The target is a DUF2384 domain-containing protein from Gammaproteobacteria.

Target sequence: MKRVEKTEHKNISLNFPKLEKCCEELLNEDEKAYLFPILVDWTGSDVNAALWLKSETISAFGGQTGLEVCRSHNSENFVHYIQHIEIGGFA

Starting nanobody, numbered sequentially along the chain: EVQLVESGGRLVRTGGSLRLSCAASGYTGFLLNVGWFRQAPGKEREVVAAISFPNSETWYADSVKGRFTISRDNAKNTVYLQMNSLKPEDTAVYYCARPKDIGVTGLRPEDYDYWGQGTQVTVSS

This is the structural model for those sequences.
Amino acid sequence: MKRVEKTEHKNISLNFPKLEKCCEELLNEDEKAYLFPILVDWTGSDVNAALWLKSETISAFGGQTGLEVCRSHNSENFVHYIQHIEIGGFA
Amino acid sequence: EVQLVESGGRLVRTGGSLRLSCAASGYTGFLLNVGWFRQAPGKEREVVAAISFPNSETWYADSVKGRFTISRDNAKNTVYLQMNSLKPEDTAVYYCARPKDIGVTGLRPEDYDYWGQGTQVTVSS
């Protein structure tokens, strides 16, 4: 059986050109397929999602932005962090 | 820099209702936990209600449970506080606030970094 569902995710850059441009070499295709729709849903647009990655600092990563975390070869931990945030809630 | 603007505060009678709004200006600033706080003259700022991101779980102080409802409209980048069955004890300046980043889950004023200028709510007998 062909991987039709995965093929449908491979064109992520056509739907999110700003995110693709900022993350092209920093994230693999599976990471992009997971993160990009989530970040766009959260921020409202491809442009806003890219801005968030470039400029919003994250205390859990010592004040790095999401993009800085990915540049330090830490994209797997960034994805895991986003998965944790999706649960939500208060402490 | 994120700017938050509250609106909707006014004079109302005991038993009345009021809806407060909080909008982020110039930035999409409610992609994290958001709280409503209040401060009466001579008192400490206290948390009234909070809404989590992204799941929109809500939290309420005991003094307002069943009377106040927090909500968020992500498309409008706006957070609301619906206040029903108002009492004179609810008289205060109301502030919306957000923390510095998405990972903050606390409910104390010191967990929040950006604050609006506040909107006055006055409840008369």

All structures and outcomes are computed rather than measured, and real binding may differ.

## Trial 1: position 101

The starting design, the first template, receives D to L at position 101 in CDR3. The aspartate contacts target T57, I58 and S59, hydrogen bonding to the serine's backbone and side chain. Predicted association is disfavored relative to the template. The variant cannot be placed reliably, probably because leucine's side chain cannot form those bonds.

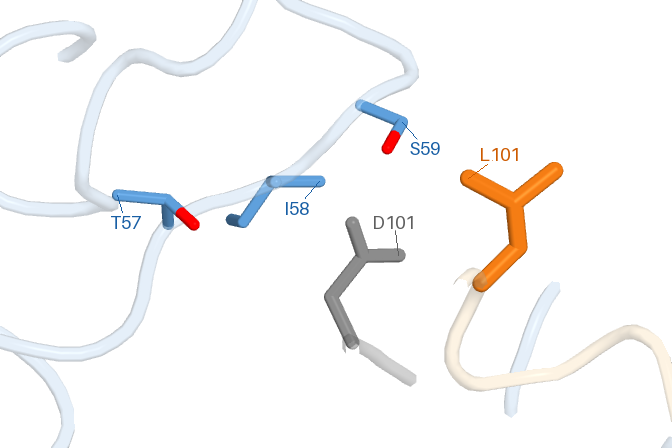
D to L at position 101, overlaid on the earlier pose, with the old side chain gray, the new one orange and target T57, I58 and S59 blue. The close-ups each come from a single predicted structure, whose polar contacts are dashed; the text goes by what most predictions agree on, which may be fewer bonds.

## Trial 2: position 52

S to D at position 52 replaces a CDR2 serine lying against target G89 and F90. The predicted effect is stronger binding, and the variant becomes the template. D52 keeps the F90 contact and hydrogen bonds to the G89 backbone, plausibly anchoring this target loop. The binder also shifts: its F30 gains target T43, N48 and W52, while its L31 leaves T43 and its N33 leaves G89 and F90.

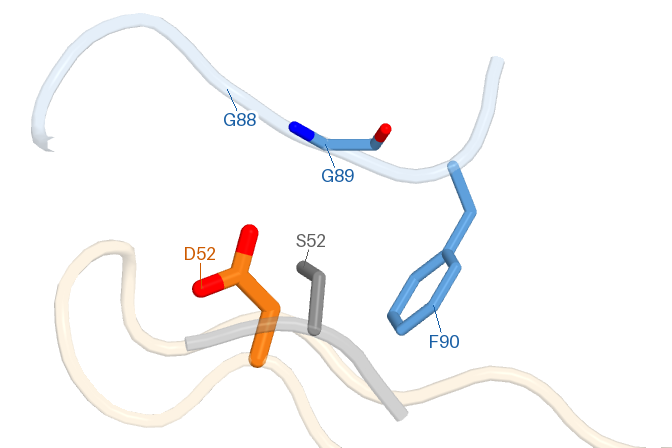
S to D at position 52, beside target G88, G89 and F90.

## Trial 3: position 101

D to I at position 101 replaces the aspartate that touches target I58 and hydrogen bonds to S59. The prediction is strongly unfavorable. No dependable binding arrangement emerges, suggesting again that an aliphatic side chain cannot serve this polar site.

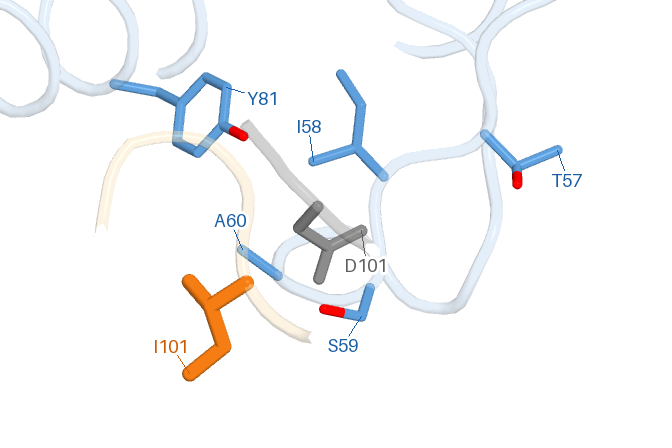
D to I at position 101, near target I58, S59 and Y81.

## Trial 4: positions 52, 55 and 103

This trial combines D to I at position 52, N to H at position 55 and G to M at position 103. On the target, the aspartate engages G89 and F90, the asparagine bonds to the I85 backbone and touches E86 and G88, and the glycine grazes I85. Under these substitutions, predicted affinity moves downward. In a shifted pose, M103 meets target Y81 and I85, but I52 has no stable partner and H55 keeps only E86. The lost hydrogen bonds may matter, although no substitution is isolated.

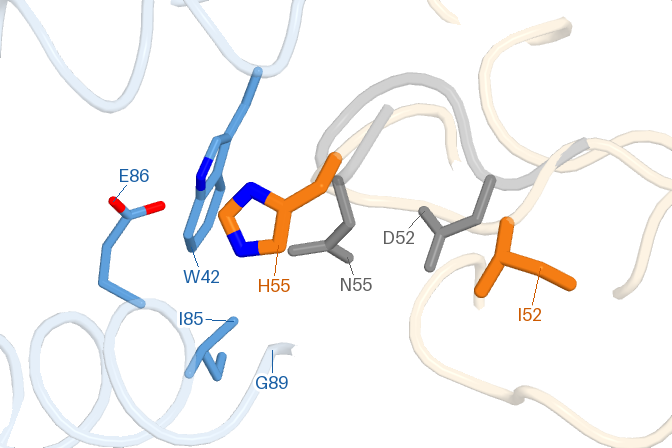
N to H at position 55 and D to I at position 52, with the old binder overlaid on the new pose, near target I85, E86 and G89.

## Trial 5: positions 27, 30 and 106

Under evaluation are Y to T at position 27, F to V at position 30 and G to I at position 106. Y27 bonds to the target S55 backbone, F30 contacts target T43, N48 and W52, and G106 skims target F90. The result is a looser predicted binder. T27 only brushes target L51, V30 loses N48, and I106 finds no lasting contact. Binder D52 also loses its hydrogen bond, so the cost may be distributed.

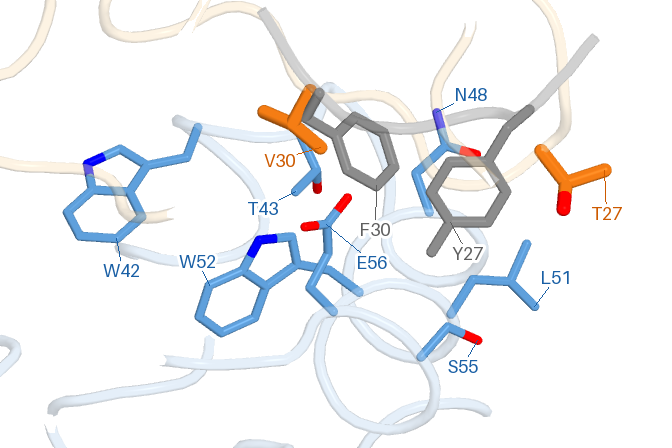
F to V at position 30 and Y to T at position 27, among target T43, N48, L51, W52 and S55.

## Trial 6: position 54

P to V at position 54 replaces a proline resting on target W42 and I85. Modelled association is disfavored relative to the template. Valine keeps both contacts and adds E86, but binder D52 loses its bond to target G89 and binder F53 leaves W42. Proline's rigidity may help position these neighbors.

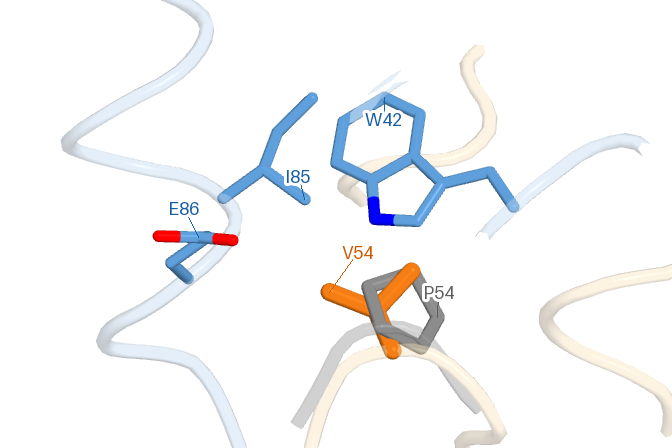
P to V at position 54, against target W42, I85 and E86.

## Trial 7: position 30

F to N at position 30 removes the CDR1 ring contacting target T43, N48 and W52. The predicted effect is weaker binding. Asparagine only grazes target W42, T43 and W52, and its amide may be poorly satisfied beside this largely aromatic surface.

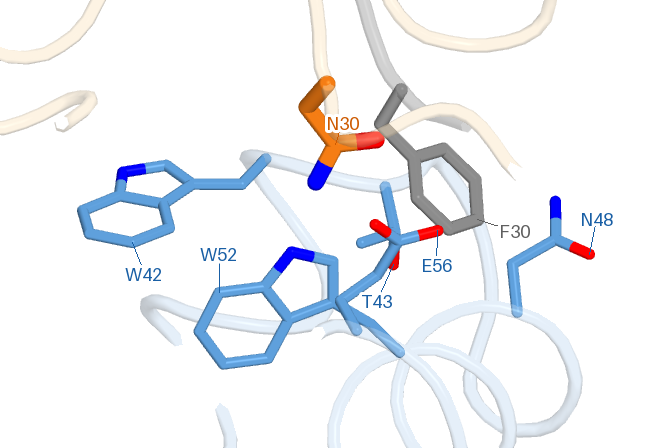
F to N at position 30, near target W42, T43, N48 and W52.

## Trial 8: position 30

F to G at position 30 deletes the same side chain from beside target T43, N48 and W52. Essentially no effect is predicted, and the template is kept. Glycine makes no stable contact, while binder G103 gains a backbone hydrogen bond to target Y81. The ring thus appears dispensable, perhaps through compensation elsewhere.

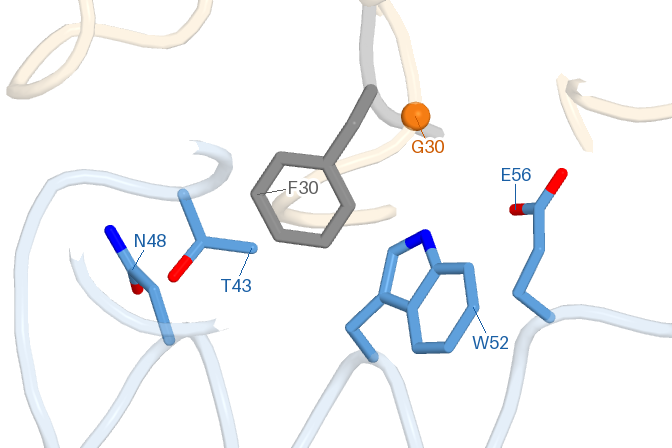
F to G at position 30, near target T43, N48 and W52.

## Trial 9: positions 32, 55 and 59

The substitutions are L to F at position 32, N to M at position 55 and W to F at position 59. L32 contacts target W42, N55 engages target I85, E86 and G88, and W59 lies against target F90. Computed affinity moves downward. F32 adds target T43 and W52, but M55 loses the I85 hydrogen bond and F59 scarcely reaches F90. The CDR2 losses may outweigh the gains, though individual effects are unresolved.

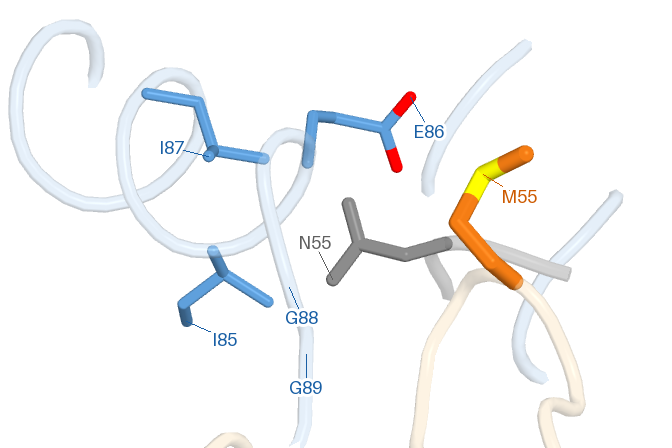
N to M at position 55, alongside target I85 through G89.

## Trial 10: position 56

S to R at position 56 replaces a serine with no consistent target contact. The resulting binder is predicted to be much tighter and becomes the template. R56 forms a salt bridge with target D41, suggesting that a long cation reaches a charge that serine leaves unused. Hydrogen bonds also appear from binder E57 to target G89 and from binder G103 to target Y81.

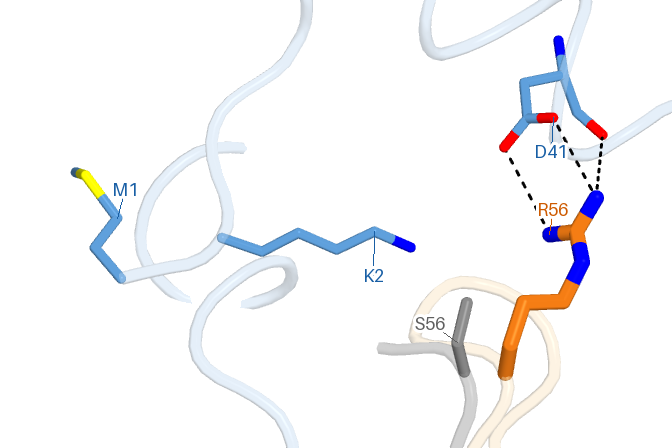
S to R at position 56, with target M1, K2 and D41.

## Trial 11: positions 52, 56 and 101

D to T at position 52, R to A at position 56 and D to Y at position 101 replace the partners of target G89, D41 and S59, respectively. Predicted association is strongly disfavored, and the binder's placement becomes uncertain. Losing these polar anchors together is a plausible cause, but their shares cannot be separated.

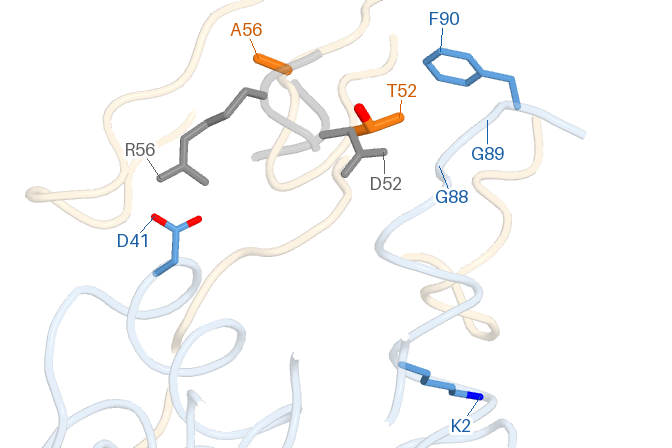
D to T at position 52 and R to A at position 56, near target D41, G89 and F90.

## Trial 12: position 100

K to E at position 100 reverses the charge of a residue that lightly touches target S59. Binding is expected to weaken. E100 grazes target T57, while binder D101 trades its bond to the S59 backbone for bonds to target A60 and Y81, and binder D52 loses its G89 bond. Repulsion between the adjacent carboxylates may redirect D101.

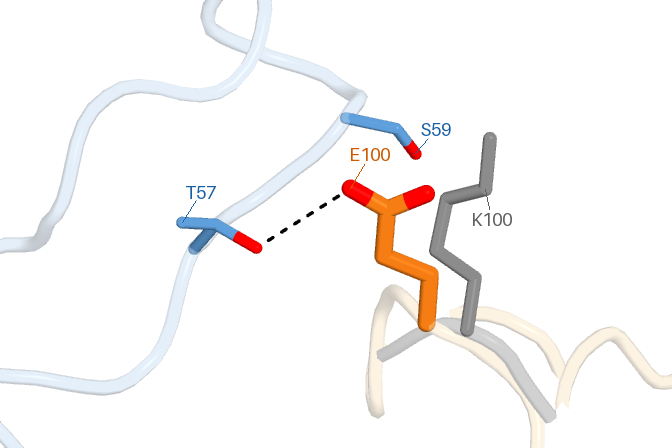
K to E at position 100, beside target T57 and S59.

## Trial 13: position 53

F to I at position 53 replaces a ring set against target W42. The prediction is unfavorable. Isoleucine hardly reaches W42, and hydrogen bonds to target G89 and Y81 disappear, although one to G88 forms. The aromatic contact may help seat CDR2.

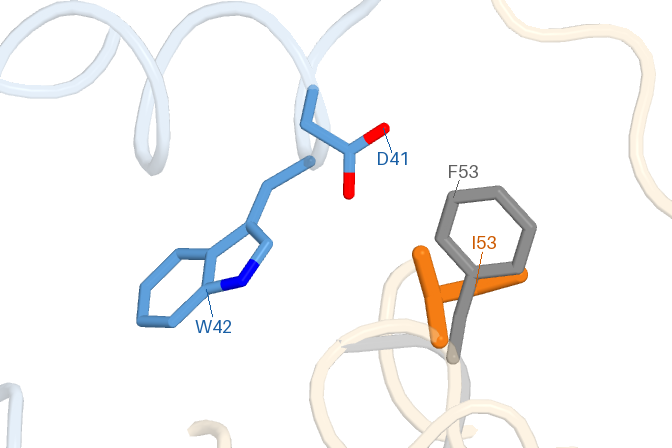
F to I at position 53, beside target D41 and W42.

## Trial 14: position 52

D to E at position 52 lengthens the acid engaging target G89 and F90. Predicted affinity hardly moves, and the template keeps aspartate. Glutamate preserves both interactions, although binder N55 loses its bond to target I85. The carboxylate appears to matter more than its exact reach.

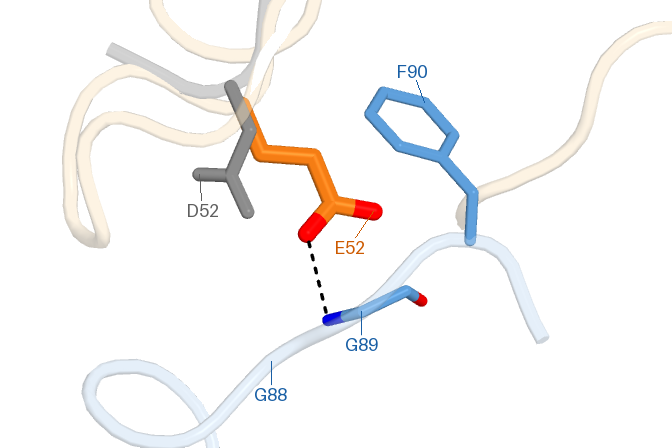
D to E at position 52, beside target G88, G89 and F90.

## Trial 15: positions 55, 56 and 57

This trial evaluates N to S at position 55, R to K at position 56 and E to S at position 57. N55 bonds to target I85 and touches E86 and G88, R56 pairs with target D41, and E57 bonds to target G89. The variant is a tighter predicted binder and becomes the template. K56 preserves the salt bridge, binder S55 still touches E86 and G88, and S57 meets target F90. Both serines lack their predecessors' hydrogen bonds, so the contacts do not readily explain this joint gain.

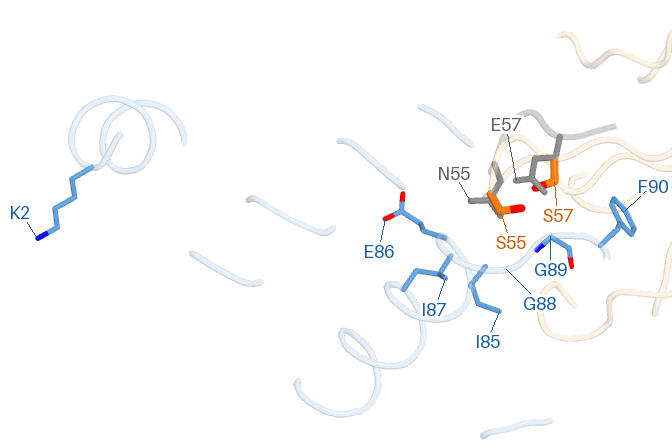
N to S at position 55 and E to S at position 57, alongside target I85 through F90.

## Trial 16: position 58

T to L at position 58 alters a residue in marginal contact with target F90. Predicted association is on par with the template, which is retained. Leucine's contact is equally marginal, so its added hydrophobic surface probably goes unused.

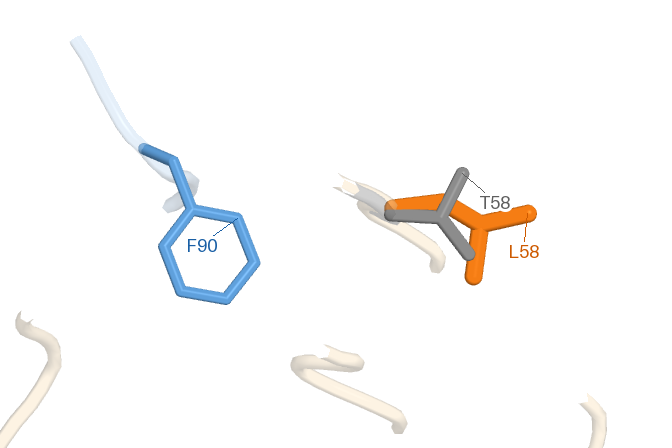
T to L at position 58, near target F90.

## What the predictions favor

The best design carries S to D at position 52, N to S at position 55, S to K at position 56 and E to S at position 57. Its interface is confidently modelled, and its predicted binding is far better than the starting design's.

Final sequence: EVQLVESGGRLVRTGGSLRLSCAASGYTGFLLNVGWFRQAPGKEREVVAAIDFPSKSTWYADSVKGRFTISRDNAKNTVYLQMNSLKPEDTAVYYCARPKDIGVTGLRPEDYDYWGQGTQVTVSS

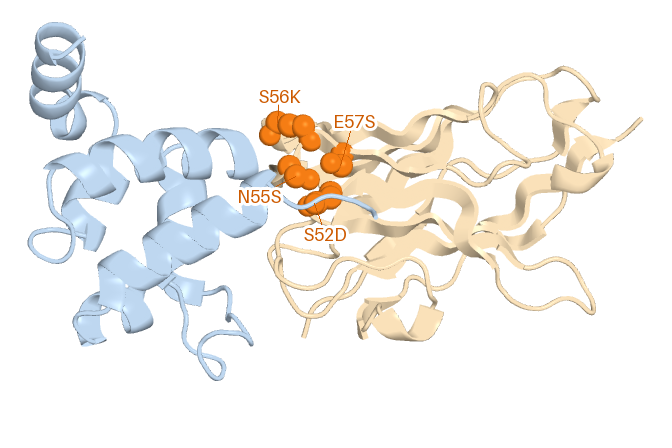
The final complex, with the target pale blue, the binder pale orange and side chains that differ from the start as orange spheres.

The predictions favor polar anchors around a hydrophobic center. The anchors are binder D101 for target S59, an acid at position 52 for the target G89 backbone, and lysine or arginine at position 56 for target D41. Binder L32, F53, P54 and I102 cover target W42, while binder A50, W59 and L107 surround target F90. Of these, only F53 and P54 are tested singly, and both are preferred to their branched replacements. Serines suit binder positions 55 and 57 in combination with K56, position 58 tolerates leucine, and position 30 tolerates glycine but not asparagine. The predictions disfavor hydrophobic residues at position 101, glutamate beside it at position 100, and combinations that add bulk while giving up CDR2 hydrogen bonds.